A protein surface rich in exposed aromatic and aliphatic side chains poses a particular problem for a small binder: it has to cover nonpolar groups of uneven shape without leaving the polar groups between them short of partners. The site studied here, on a reverse transcriptase from the 50 kb inversion clade of plants (possibly a single domain of the enzyme), was of this kind. The structures were all modelled, and the effects on binding are estimates that no experiment has tested.

The target sequence was: MTDLGNLSYFLGMEFTHTSAGLLMHQSKYAKELLKRFNMSSCNPVSNQVETNLKLTCDEDGESVDATKFKQIVGSLRFLCNTRPDLIFGLGLVSRFMCNPKKSHMLAAKRLLRYVQGTTDYGVLFPTKSQKS

The starting minibinder, of 84 residues, was: QNHPEQIPIGPPSNAMKLFVIANIARMFQKKGLGSKEDKKAFAKALKLAAKSDDDLTDDDWKEVNRLFDIIADILIDFVDKKQQ

Predicted structure:
């Protein structure tokens, strides 16, 4: 039998049955994303953003490659479909797409470092939940 | 706070539930998938997701949890049929 039923790109996501339910994930996409941005061997972080970090417009900051910044943000946005834990951190950096500065690029790369340590994460949908 | 302490392999937090079901609803709508009743659940999820978090009442969060269970069942059934 072909693995057409194993082609779990329904809605662009991977689906794996587990004993606890259906896992929706993008492990392959996450690894490819990291390879694209040369982050596959980076040191991971356990936090998406540094404690107490506040991103500003950074008007006096060094400008960075806006095309690369937009590519990182766009790639992470697609990953949010299975990684709702990324919503907060991605929201912080997404405000600076028009004129990103070095501080914004470092924050975006920190999100990639978080993803590197968590490529097997996803959303579990329990097969049967108990209702009261 | 920055992120949940639990591994995202498990069920999402309440705020994450709303984000997830809104995304699933948009994906099903984009593909024209789901029964008439399924599409009603998707529309309700998208209405809730359009509110700012400050505008969500306790009753709204109860509805998010109810819709999460419903939309999860829809997704599981659809995936199971596709894998037959």
């Amino acid at each position: 039998m072909t693995d057409l039923g194993n082609l779990s790109y329904f809605l662009g996501m991977e689906f794996t049955h587990t004993s606890a339910g259906l896992l929706m994930h993008q492990s392959k996409y996450a690894k490819e994303l990291l390879k694209r941005f040369n982050m596959s061997s980076c040191n991971p972080v356990s936090n998406q953003v540094e404690t107490n970090l506040k991103l500003t417009c950074d008007e006096d900051g060094e400008s960075v490659d806006a095309t690369k910044f937009k590519q990182i943000v766009g790639s992470l946005r697609f990953l949010c479909n299975t990684r709702p834990d990324l919503i907060f951190g991605l929201g912080l950096v997404s405000r600076f797409m028009c004129n990103p500065k070095k501080s914004h690029m470092l924050a975006a790369k920190r999100l990639l470092r978080y993803v590197q340590g968590t490529t097997d994460y996803g959303v579990l949908f329990p097969t049967k939940s108990q209702k009261s | 706070q920055n992120h949940p302490e639990q591994i995202p392999i498990g069920p999402p937090s309440n705020a994450m539930k709303l984000f997830v079901i809104a995304n699933i609803a948009r994906m099903f709508q984009k593909k024209g998938l789901g029964s008439k009743e399924d599409k009603k659940a998707f529309a309700k999820a998208l209405k809730l997701a359009a509110k700012s978090d400050d505008d969500l009442t306790d009753d709204d969060w109860k509805e998010v949890n109810r819709l999460f269970d419903i939309i999860a069942d829809i997704l599981i059934d659809f995936v199971d049929k596709k894998q037959q």

The binder's first helix lay across target Leu11, Met13, Cys80, Pro84 and Ile87, and its third helix covered the strands bearing target Phe10, Phe15, Leu22 and Phe125. Each variant was built on, and compared with, the best design so far, termed the baseline.

The first variant combined Pro8Lys with Phe68Val, and predicted affinity fell sharply. Pro8, in the binder's N-terminal loop, had rested on target Tyr121, and Phe68, in the third helix, on target Phe125. The variant could not be placed reliably, so its contacts could not be read, and the starting design was retained.

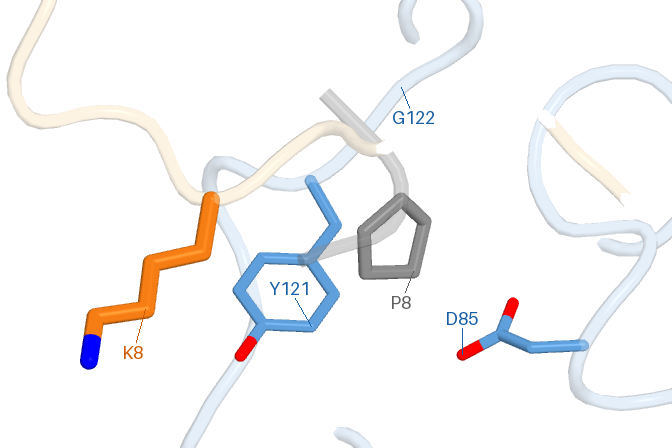
Pro8Lys laid onto the earlier design's pose near target Asp85, Tyr121 and Gly122, with the old side chain gray, the new one orange and target residues blue. In every panel, a dashed line is a polar contact in that particular model; the text follows the consensus of the predictions, so the two can differ.

With Phe68Met and Phe78Val, both in the third helix, the modelled interface deteriorated. The new side chains still reached target Phe125 and Phe10 respectively, but binder Leu75 lost Phe10 and binder Phe19 lost target Pro84. Replacing both rings may have loosened the fit, and neither change was kept.

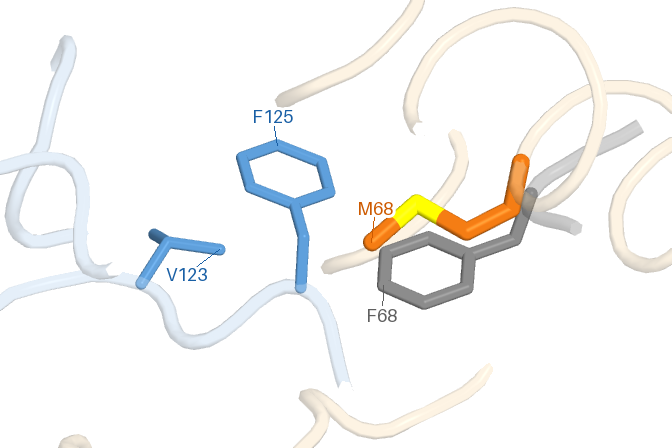
Phe68Met beside target Val123 and Phe125.

Ile9Pro together with Ile76Arg raised predicted affinity, giving a new baseline. Pro9 preserved the loop's contact with target Tyr121 and added Gly122. In the third helix, Ile76 had lain against target Leu22, whereas Arg76 only grazed it, along with His17, Phe125 and Pro126. A stiffer loop or a long polar side chain at the edge of the patch could have helped, but the two were not separated.

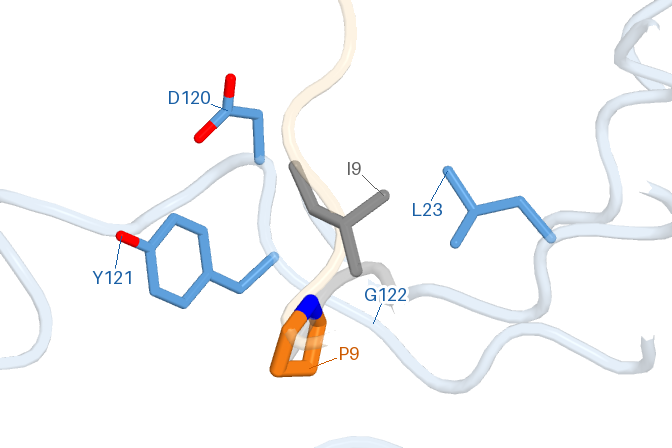
Ile9Pro among target Leu23, Asp120, Tyr121 and Gly122.

Gln6Asn and Gln83Glu, in the terminal loops, left predicted affinity essentially unchanged and were not adopted. The shorter Asn6 lost target Leu23, while Glu83 kept the hydrogen bond to target Ser8 and added one to His17. The loss and gain may have cancelled, or both may have mattered little.

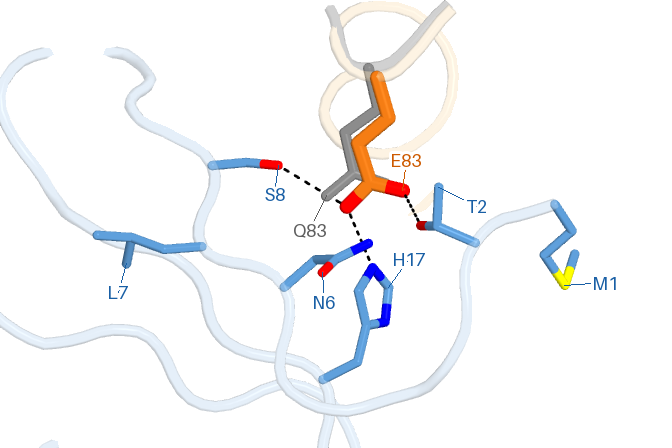
Gln83Glu with target Met1, Thr2, Asn6, Leu7, Ser8 and His17.

The variant carrying His3Asn and Phe19Leu was less likely to bind, by the model, and was discarded. Loop position 3 had no consistent target contact in either form. In the first helix, Phe19 had spanned target Cys80 and Ile87, while Leu19 reached only Ile87, making this the more plausible source of the decline.

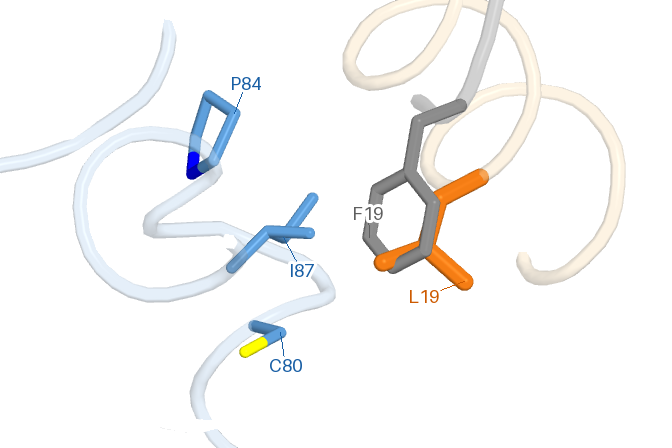
Phe19Leu facing target Cys80, Pro84 and Ile87.

Predicted affinity fell with Leu33Ile and Lys82Gln, and the baseline stood. Leu33, in the loop after the first helix, had touched target Phe10, which its β-branched isomer did not. Near the C-terminus, Lys82 had hydrogen-bonded to the backbone of target Tyr9, whereas Gln82 merely brushed target Leu7. The binder shifted, and its Gln83 lost the bond to target Ser8.

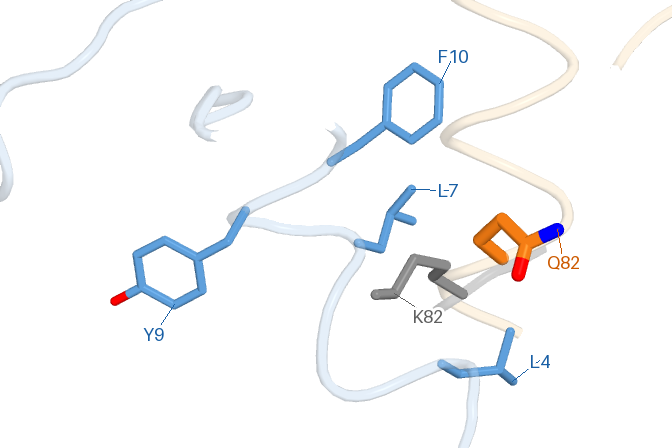
Lys82Gln near target Leu4, Leu7, Tyr9 and Phe10.

Phe19Lys and Ile24Val, both in the first helix, made no appreciable difference to the modelled interface and were not carried forward. Lys19 exchanged target Cys80 for Pro84 and kept Ile87, presumably through its methylene chain. Val24 retained target Met24 but lost Phe125, which binder Val20 picked up, and binder Val79 gained target Phe10. This repacking may have offset the losses.

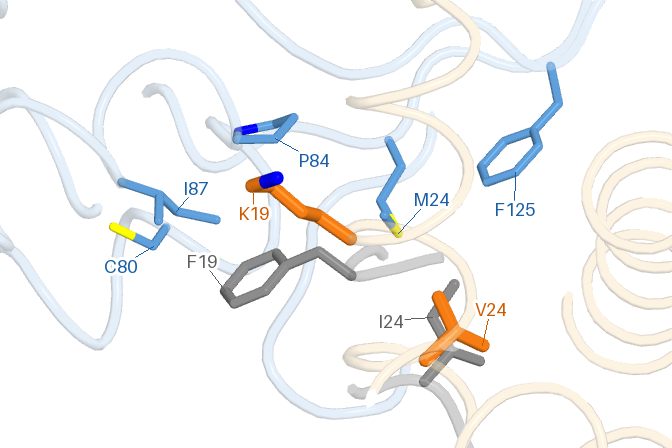
Phe19Lys and Ile24Val with target Met24, Cys80, Pro84, Ile87 and Phe125.

When Lys31Val was paired with Lys82Tyr, the modelled interface deteriorated, and the pair was dropped. Position 31, in the first helix, traded a faint contact with target Leu11 for one with Asn6. Tyr82 lay against target Leu11 but gave up the backbone bond to Tyr9. The binder again shifted, losing its Gln83 bond to target Ser8 and its Leu33 contact with target Phe10. The recurrence suggested that Lys82 helped hold this end in register.

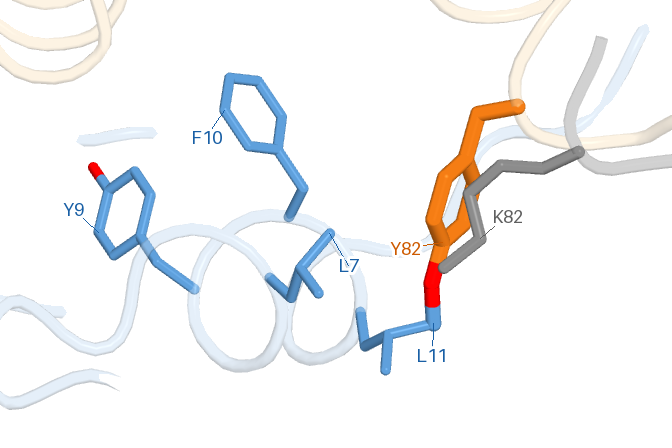
Lys82Tyr beside target Leu7, Tyr9, Phe10 and Leu11.

Ile7Trp with Phe68Leu left predicted affinity about level, so the baseline was unchanged. Ile7 had no regular partner, but Trp7 reached target Pro84, Val123 and Leu124 and hydrogen-bonded to the Leu124 backbone. Leu68 still met target Phe125, while binder Met16 lost target Asp85. Any benefit from the indole may have been spent on the smaller side chain at position 68.

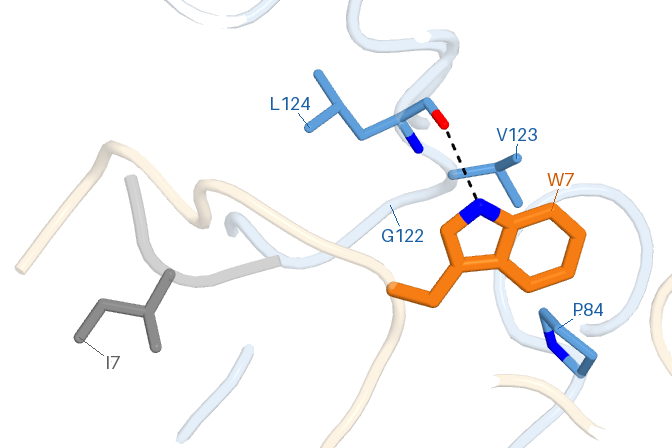
Ile7Trp, with the old binder laid onto the new pose, near target Pro84, Gly122, Val123 and Leu124.

Phe19His and Phe68Gln lowered predicted affinity and were set aside. His19 kept target Ile87 and formed a hydrogen bond to the backbone of Cys80, but Gln68 no longer engaged target Phe125. The new bond probably could not repay the loss of nonpolar cover.

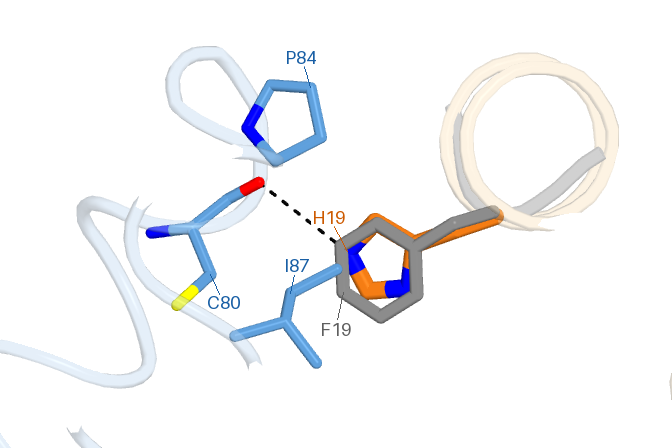
Phe19His facing target Cys80, Pro84 and Ile87.

With Ala72Lys and Leu75Gly in the third helix, the binder was far less likely to bind, by the model, and neither substitution was kept. No dependable pose emerged. Ala72 had sat against target Phe125, and Leu75 had bridged Phe10, Phe15 and Phe125. Glycine would empty that aromatic cluster and lysine would crowd a charge against it, so either could have been responsible.

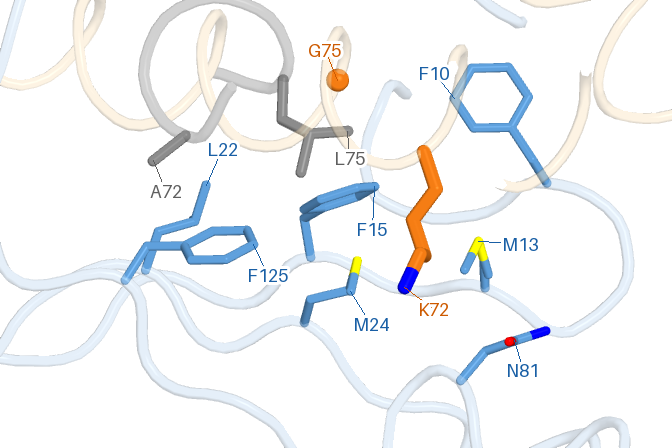
Leu75Gly and Ala72Lys with target Phe10, Met13, Phe15, Leu22, Met24, Asn81 and Phe125.

Pro8Lys was next combined with Ala72Gly; the modelled interface improved, and this variant became the baseline. Pro8 by then had no stable contact, and Lys8 lightly touched target Asp120 and Tyr121. Gly72 made only slight contact with target Phe125. Attraction to the aspartate or a closer approach of the helix might have contributed, though these faint contacts explained little. The result also pointed to Phe68Val as the likelier culprit in the first variant, albeit in a different background.

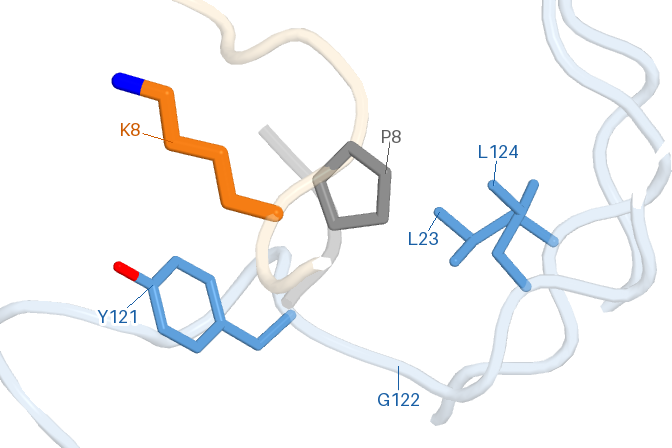
Pro8Lys near target Leu23, Tyr121, Gly122 and Leu124.

Asn23Thr with Asp80Lys brought a fall in predicted affinity and was not retained. In the first helix, Asn23 had hydrogen-bonded to target Asn81, which Thr23 only touched. In the third, Asp80 had bonded to target His17, while Lys80 found no lasting partner. Binder Asp73 also lost target Lys128. The missing hydrogen bonds offered the simplest explanation.

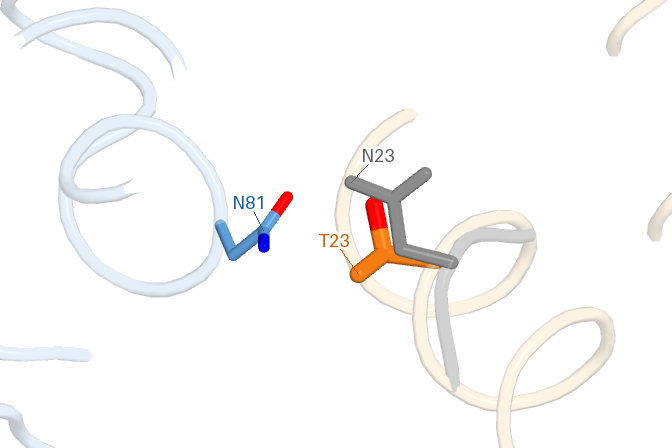
Asn23Thr beside target Asn81.

Gly72Met and Arg76Tyr made the modelled interface deteriorate severely, leaving the baseline in place. The variant had no credible pose. In the baseline, Gly72 skimmed target Phe125, and Arg76 hydrogen-bonded to the backbone of target Phe125 and Pro126. Tyrosine was unlikely to reproduce those bonds, and methionine, like lysine earlier, may have been too large for position 72.

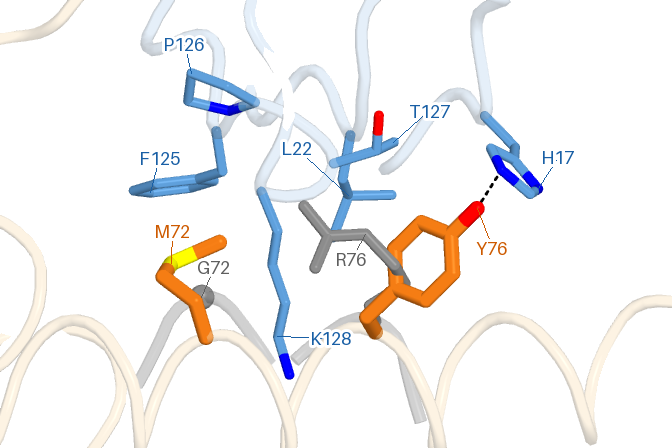
Arg76Tyr and Gly72Met with target His17, Leu22, Phe125, Pro126, Thr127 and Lys128.

For Phe19Tyr with Phe68Leu, predicted affinity fell, and the variant was discarded. Tyr19 added target Pro84 to Cys80 and Ile87, but Leu68 held only target Phe125, where phenylalanine had also covered Val123. The binder shifted, perhaps to accommodate the new hydroxyl or the smaller leucine.

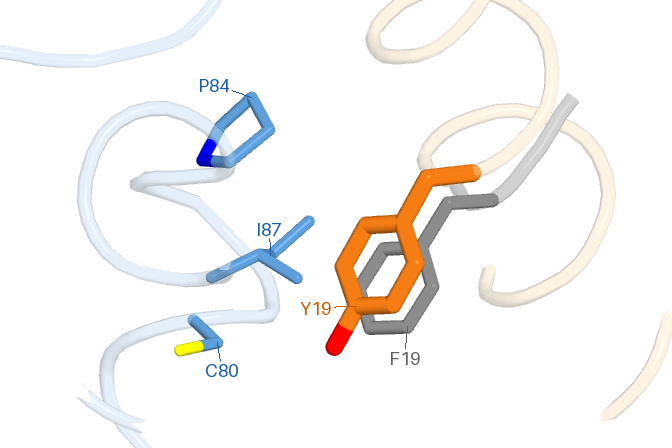
Phe19Tyr facing target Cys80, Pro84 and Ile87.

Met16Gln and Phe78Tyr made the binder more likely to bind, by the model, and both were adopted. In the first helix, Gln16 kept target Pro84 but lost Asp85, and in the third, Tyr78 kept target Phe10. The contacts did not account for the gain, although both side chains could have offered a polar group to solvent while preserving nonpolar contact.

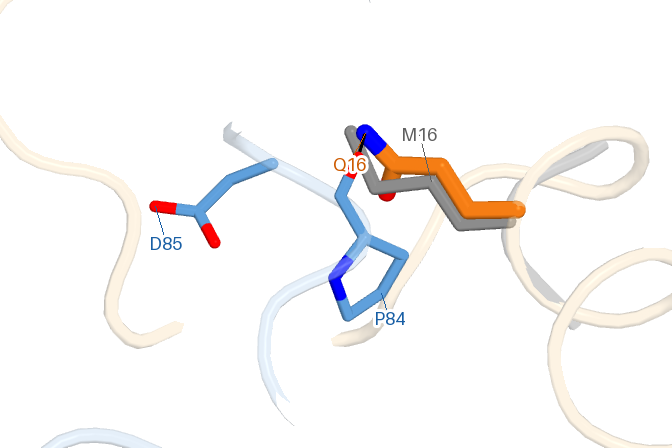
Met16Gln beside target Pro84 and Asp85.

This design was the best overall. It carried Pro8Lys, Ile9Pro, Met16Gln, Ala72Gly, Ile76Arg and Phe78Tyr, had a confidently modelled interface, and far exceeded the starting design in predicted affinity.

Its sequence was: QNHPEQIKPGPPSNAQKLFVIANIARMFQKKGLGSKEDKKAFAKALKLAAKSDDDLTDDDWKEVNRLFDIIGDILRDYVDKKQQ

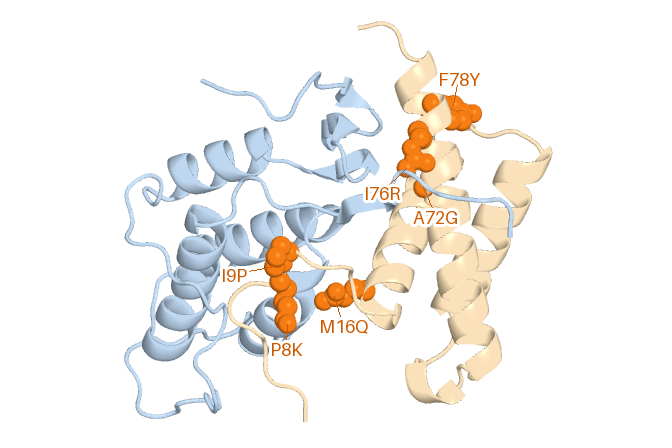
The final complex, with the target pale blue, the binder pale orange and side chains differing from the start as orange spheres.

Taken together, the predictions favored a nonpolar core on the target's Phe10, Phe15 and Phe125, supplied by binder Leu75, Phe68, Leu33, an aromatic residue at 78, and the untested Phe28 and Val79. Binder Val20, Ile24 and Met27 extended this cover over target Pro84, Val123, Met24, Leu11 and Met13. Position 19 suited phenylalanine against target Cys80 and Ile87, though lysine was tolerated alongside Val24, and position 72 suited a very small residue. Around the core, the models favored hydrogen bonds from binder Asn23 to target Asn81, Asp80 to target His17, and Arg76 and Lys82 to the target backbone, with lysine, proline and glutamine accepted at binder positions 8, 9 and 16. Because substitutions came in pairs, these assignments remained inferences. The changes that the predictions argued against were bulk at 72, removal of the side chain at 75, smaller or polar residues at 68, and the sacrifice of those peripheral hydrogen bonds for additional packing.